Biochemist: A glutamate sits in a glycine-rich loop between helices of our target, a TIGR02301 family protein from Limoniibacter endophyticus. We start with an antibody Fv facing that loop.

The target is MRALLCAGLLAPLPVHAQVPYEKELLRLAEILGSLHYLRNLCGEEGGIWRNEMQKLIEIEKPDEAHRSRMIANFNRGYRSYGELYRQCTPMAVQVIERYTEEGGKIAETMSGRYGP

The starting Fv is VH: QVQLQQSDAELVKPGASVKISCKASGYKFKVYPMHWVKQKPEQGLEWIGYIEPLKGDTKYNEKFKGKATLTADKSSSTAYMQLNSLTSEDSAVYFCKMKIFGYWGQGTTLTVSS VL: DIVMTQSQKFMSTSLGNRVSVTCKASQNVRNSVAWFQQKPGQSPKTLIYSASRRYSGVPDRFTGSGSGTDFTLTINNVQSEDLAEYFCQQSEDDHLTFGGGTKLEIK

In silico complex, binder last:
Amino acid sequence: MRALLCAGLLAPLPVHAQVPYEKELLRLAEILGSLHYLRNLCGEEGGIWRNEMQKLIEIEKPDEAHRSRMIANFNRGYRSYGELYRQCTPMAVQVIERYTEEGGKIAETMSGRYGP
Amino acid sequence: QVQLQQSDAELVKPGASVKISCKASGYKFKVYPMHWVKQKPEQGLEWIGYIEPLKGDTKYNEKFKGKATLTADKSSSTAYMQLNSLTSEDSAVYFCKMKIFGYWGQGTTLTVSS
Amino acid sequence: DIVMTQSQKFMSTSLGNRVSVTCKASQNVRNSVAWFQQKPGQSPKTLIYSASRRYSGVPDRFTGSGSGTDFTLTINNVQSEDLAEYFCQQSEDDHLTFGGGTKLEIK
């Protein structure tokens, strides 16, 4: 996910154009928040996924309204799983795996929009 | 039952290269980063880097850039670390490890001797 | 880089006693600290993650505490099999750094 974000954003976005992938960006932010909680719950501690969210914002340079929505989605992902999983259960592990794969696909989709 | 099985001990000459393997089982290998750690007697543990097998992304400790190359083969659930231009300072035990679930490989002893 | 310091290189105790191994980070690492046990000739075994959470199968006598910069592994009711070296590790950034280790002897 981290290198995909770096690799996929080789050209600047237009300053005034709506990003055609806003829904994908909001979903990716939510996934990062979910992974931040679930991976820490299961022993992959640290701020790596929070830092990926910060990098995503730095690369995409959203306006204040978009930035606020992205942060809200990150926080929603984090809180939703904080309420559902208090222990690292097999189901929590399944969610980690599904969201890691979904997040990777979203990042690839966004990377591909800059190529021919 | 997660297991990280590393390749056997190596005895090599200075200037050579070696490739240490770490075969994973009991979990979805491609989803989780694999870390590599060096341990020398009385000098403790040093982090070398990690690889994310899903896309092959790597991160290295600056000290090990050019020394270590990390790769992964998703089809065999095996991570690899190649060490180049070996010197006696590379003699150590090398571990693969996962942060999630806390598993460590059994270690691979590398001896670099003329 | 974040430096993890274990100021006690050696500790000695008796069976049944309580010991505390300390670890200090050079900057705030929140709760992103793990503790490992390494017996002679063996690979490390992870005991504690996220400063205070035990992995499954780790005896209750091992407890972790602390946050920010100061962390402690406490071993209650020390057993003969606790003869080992104990390391802390931070993982708050995408870099792992390790404490120098504390060797525990049992009299």

Structural biologist: That glutamate is E45. Target residues go unprefixed, H: and L: mark the antibody's heavy and light chains, and numbering is sequential along each chain. All structures and binding effects here are computed, not measured, and may be mistaken. Each candidate is compared with the parent, the best design so far.

Biochemist: If the parent acquires S to Y at position L:50, which way does binding move?

Structural biologist: Downward, by prediction. This CDR-L2 serine hydrogen-bonds to E45 through its backbone. With tyrosine, no reliable pose emerges, so crowding beside the loop is only a guess.

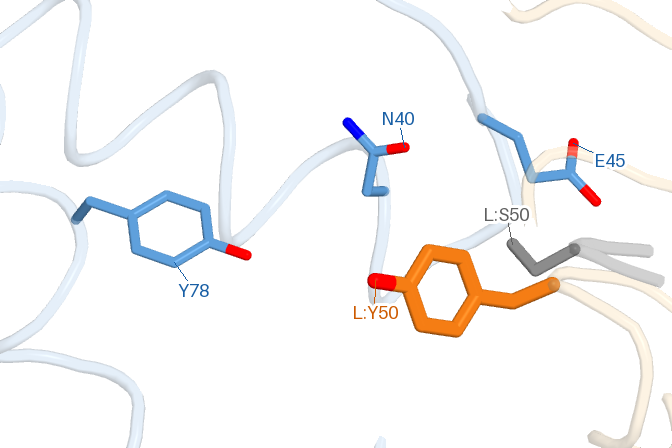
S to Y at L:50 near N40, E45 and Y78, with the old side chain gray, the new one orange and target residues blue. Each close-up shows one of several predicted models, with close polar atoms joined by dashes; a bond that most other predictions lack is treated as absent in the text.

Biochemist: How does R to N at position L:30 compare?

Structural biologist: It probably matches the parent. Removing this CDR-L1 arginine relieves a like-charge contact with R50, but the L:E92 salt bridge to R50 also disappears. The effects may cancel.

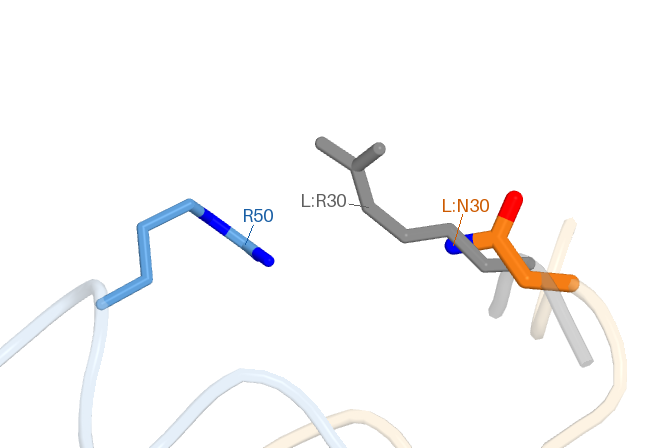
R to N at L:30, with target R50.

Biochemist: Does K to F at position H:55 improve binding?

Structural biologist: Yes, predicted binding rises. The CDR-H2 lysine has no stable partner, whereas phenylalanine rests on G104. A glycine leaves helix surface exposed, which plausibly suits a flat ring. This becomes the parent.

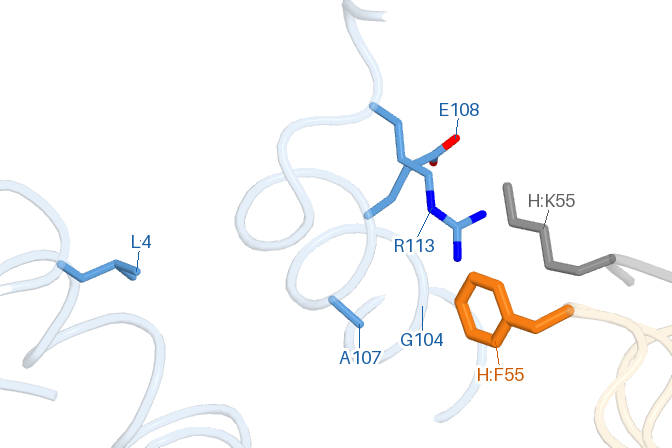
K to F at H:55, with target G104, A107 and E108.

Biochemist: Would I regret ordering P to E at position H:33 with K to I at position H:99?

Structural biologist: Probably; predicted binding is far worse. Both parent residues touch E44, and the lysine also hydrogen-bonds to the E45 backbone. The candidate has no dependable pose. Adding negative charge beside an acidic loop looks unfavorable, but I can't separate the changes.

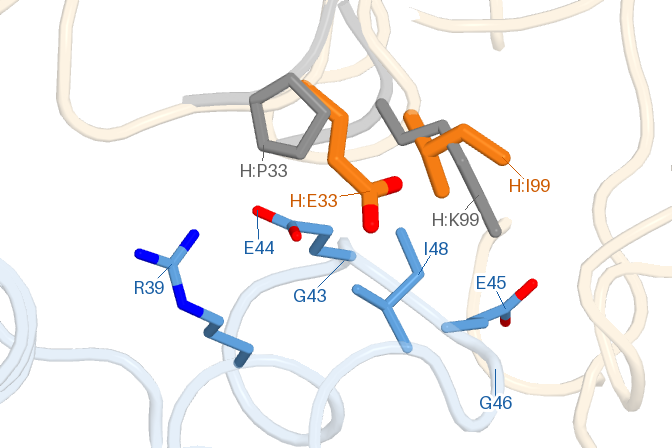
P to E at H:33 and K to I at H:99, overlaid on the parent's pose near E44, E45 and I48.

Biochemist: Where does Y to I at position H:32 take binding?

Structural biologist: Far downward, in the model. The CDR-H1 tyrosine lies against I96 and E97 and hydrogen-bonds to E97. Isoleucine only grazes R39 and I96, and neighboring H:K28 and H:V31 lose contacts too. The ring's reach and hydroxyl seem to steady this loop.

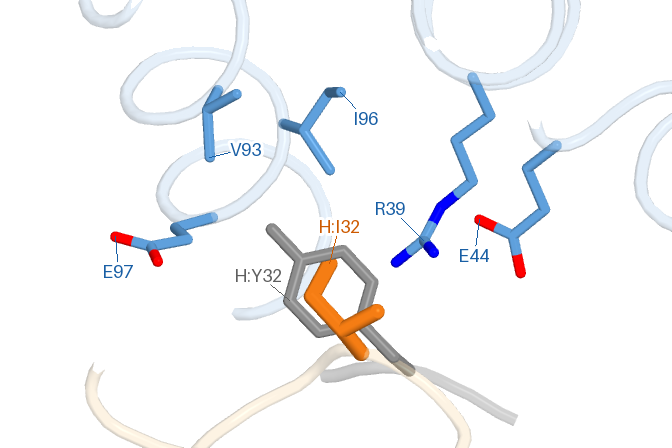
Y to I at H:32, with target R39, I96 and E97.

Biochemist: How do you rate F to L at position H:101?

Structural biologist: Its predicted binding is about level with the parent's. The CDR-H3 phenylalanine touches V93 and leucine doesn't, so that contact appears dispensable.

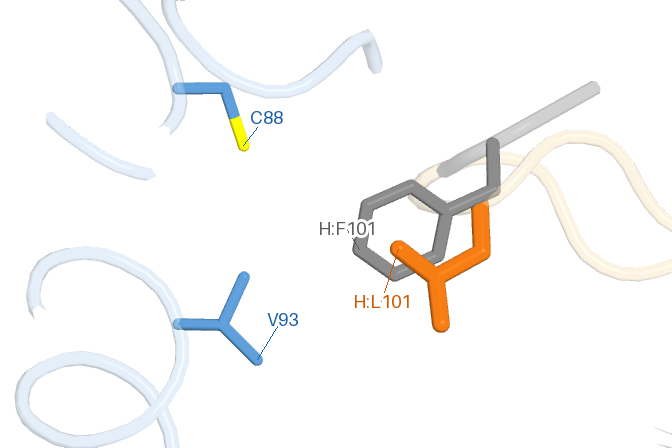
F to L at H:101, with target C88 and V93.

Biochemist: Does F to D at position H:101 help?

Structural biologist: No, it is predicted to bind worse. Aspartate also loses V93, but since leucine gets away with that, the likelier cost is a charge beside a nonpolar patch.

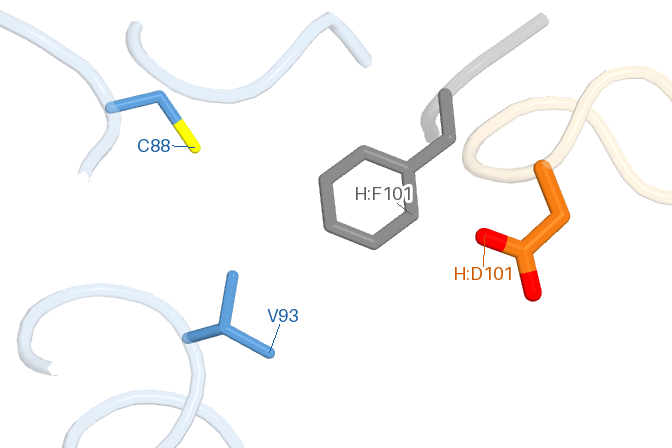
F to D at H:101, with target C88 and V93.

Biochemist: Would I regret L to W at position H:54?

Structural biologist: Not really; expected binding is about unchanged. Leucine brushes T100 and G104, while tryptophan covers E101, G104 and E108 and hydrogen-bonds to E108. However, H:Y50 loses I48 and L:D94 loses G47, perhaps offsetting the gain. We keep leucine.

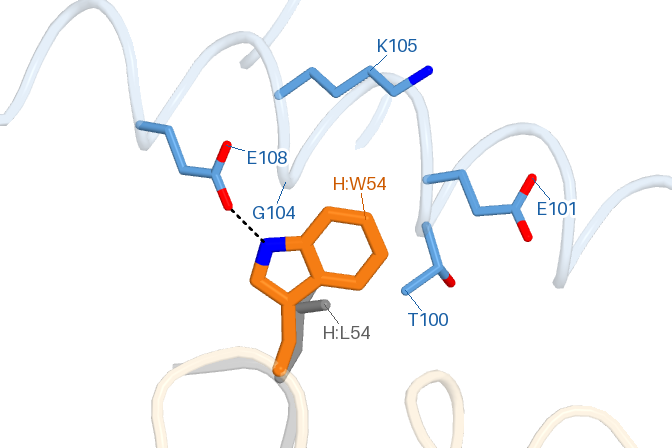
L to W at H:54, with target E101, G104 and E108.

Biochemist: Suppose the parent takes N to F at position L:31. Which way then?

Structural biologist: Probably nowhere; the prediction stays flat. Both residues merely skim E45 from CDR-L1, so the ring seems to have little to grip.

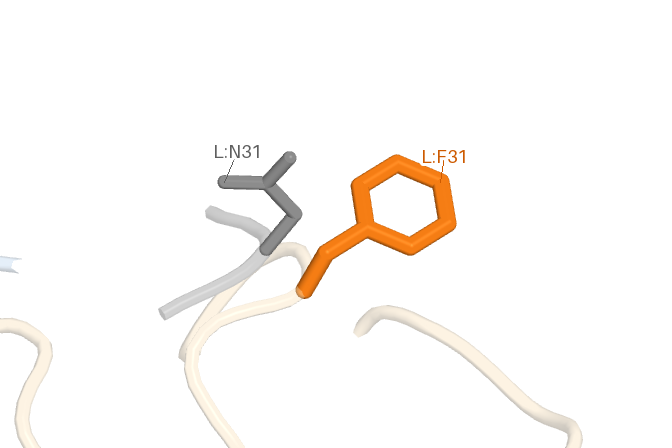
N to F at L:31, with no target residue near enough to draw.

Biochemist: How does K to G at position H:99 fare?

Structural biologist: It probably outperforms the parent. The lysine lies along E44 and E45 and hydrogen-bonds to the E45 backbone; glycine bonds to E45 backbone to backbone. Elsewhere, H:D57 gains a salt bridge with target K55. Despite the lost positive charge, dropping the side chain may let the loop nestle against CDR-H3. We carry this forward.

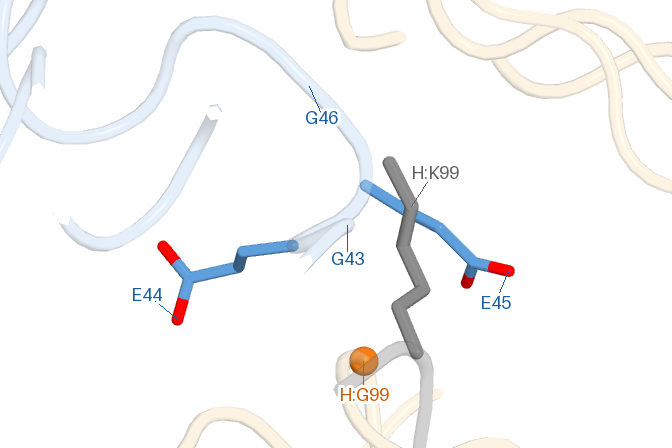
K to G at H:99, with target G43 through G46.

Biochemist: Does V to L at position H:31 with H to R at position H:35 strengthen binding?

Structural biologist: Yes, computed binding goes up. Leucine keeps valine's backbone bond to R39 and its packing on E97 and T100, and also reaches E101. Histidine hardly meets E45, whereas arginine forms a salt bridge with it and hydrogen-bonds to its backbone. Both look helpful, though neither is isolated. The pair joins the parent.

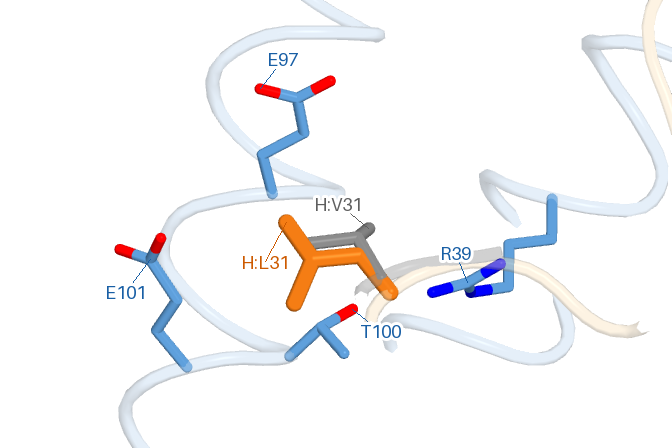
V to L at H:31, with target R39, E97, T100 and E101.

Biochemist: Would I regret E to Y at position H:52 with K to N at position H:97?

Structural biologist: Probably; modelled binding falls sharply. Tyrosine removes a like-charge contact with target E52 and keeps W49, but loses I48. Asparagine gives up the lysine's salt bridge to E45, and the pose shifts. I suspect that bridge matters, but either change could be responsible.

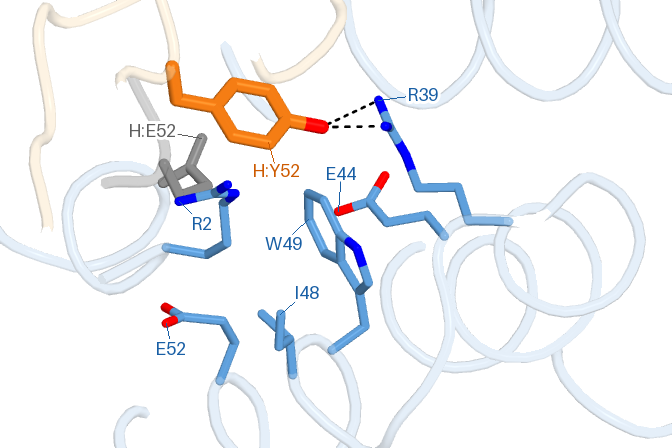
E to Y at H:52, with target I48, W49 and E52.

Biochemist: Which way does binding go with P to L at position H:33?

Structural biologist: Steeply downward, most likely. Proline fits against E44, I48 and W49. Leucine loses W49, and the salt bridges from H:R35 to E45 and H:K28 to E101 vanish. Proline's compact, rigid ring may hold CDR-H1 in shape, which also fits the earlier candidate with glutamate here.

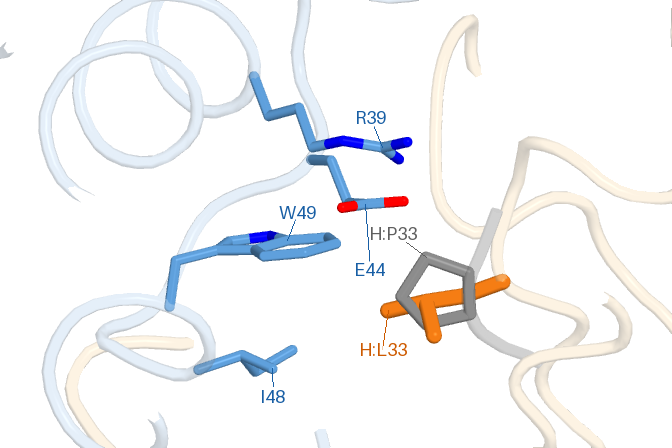
P to L at H:33, with target E44, I48 and W49.

Biochemist: What's your assessment of Y to R at position H:50?

Structural biologist: It probably underperforms the parent. Arginine keeps the I48 contact and trades tyrosine's hydrogen bond to N51 for a salt bridge with target E52. But H:R35 loses its bridge to E45, so the new charge pair may come at the expense of a more useful one.

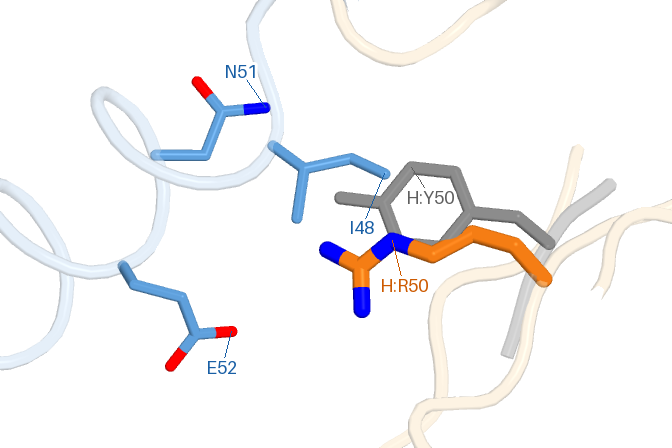
Y to R at H:50, with target I48, N51 and E52.

Biochemist: Does Y to L at position L:49 make it bind better?

Structural biologist: No, the prediction is worse. This framework tyrosine lies against C42 and G43, while leucine touches E44 instead. H:G99 and L:Q89 both lose hydrogen bonds to E45, suggesting the ring helps seat the target loop.

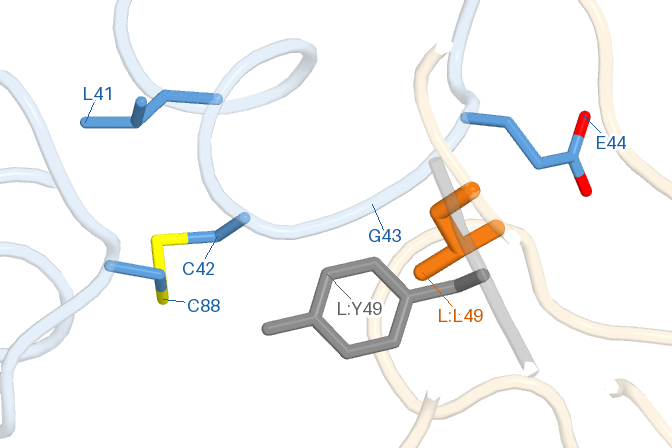
Y to L at L:49, with target C42, G43 and E44.

Biochemist: Would I regret ordering S to Y at position L:91?

Structural biologist: Probably; expected binding drops. Tyrosine retains the CDR-L3 serine's contact with E45 and backbone bond to G46, and adds G43. Yet L:Q89 loses its hydrogen bond to E45, perhaps because the ring crowds that pocket.

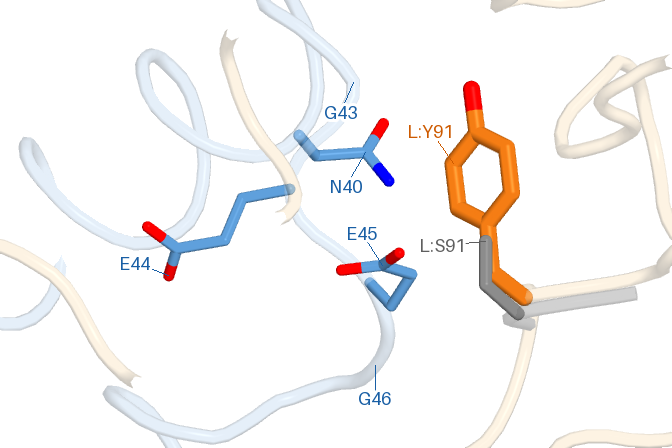
S to Y at L:91, with target G43, E45 and G46.

Biochemist: Which design comes out best overall?

Structural biologist: The one with H:L31, H:R35, H:F55 and H:G99. It is predicted to bind far better than the start, with a confidently modelled interface.

Its sequence is VH: QVQLQQSDAELVKPGASVKISCKASGYKFKLYPMRWVKQKPEQGLEWIGYIEPLFGDTKYNEKFKGKATLTADKSSSTAYMQLNSLTSEDSAVYFCKMGIFGYWGQGTTLTVSS VL: DIVMTQSQKFMSTSLGNRVSVTCKASQNVRNSVAWFQQKPGQSPKTLIYSASRRYSGVPDRFTGSGSGTDFTLTINNVQSEDLAEYFCQQSEDDHLTFGGGTKLEIK

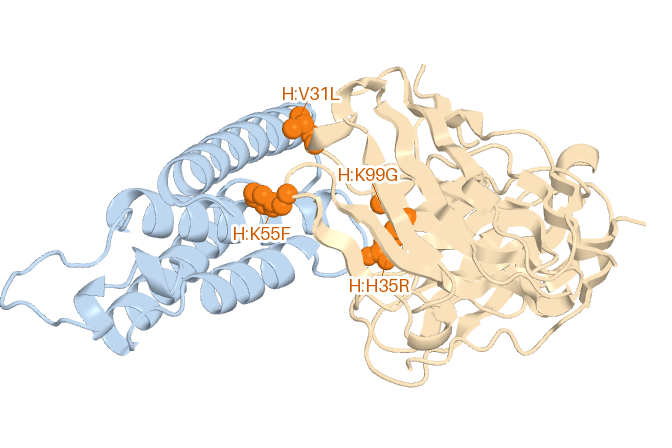
The final complex, with the target pale blue, the binder pale orange and the changed side chains as orange spheres.

Biochemist: So what does this target want from a binder?

Structural biologist: The predictions favor enclosing E45, with positive side chains at H:35 and H:97, a hydrogen-bonding glutamine at L:89 and glycine at H:99 for backbone contact. Around that loop, they favor proline at H:33, tyrosine at L:49 and small serines at L:50 and L:91. On the helices, they favor H:Y32 bonding to E97 with H:L31 packed alongside, H:Y50 against I48 and N51, and an aromatic H:F55, which ends up against W49, E52 and A107.

L:30, L:31 and H:54 tolerate the changes tried, and H:101 accepts either nonpolar residue. The predictions argue against aspartate beside V93, extra bulk at L:50 or L:91, and new contacts that cost the bonds to E45.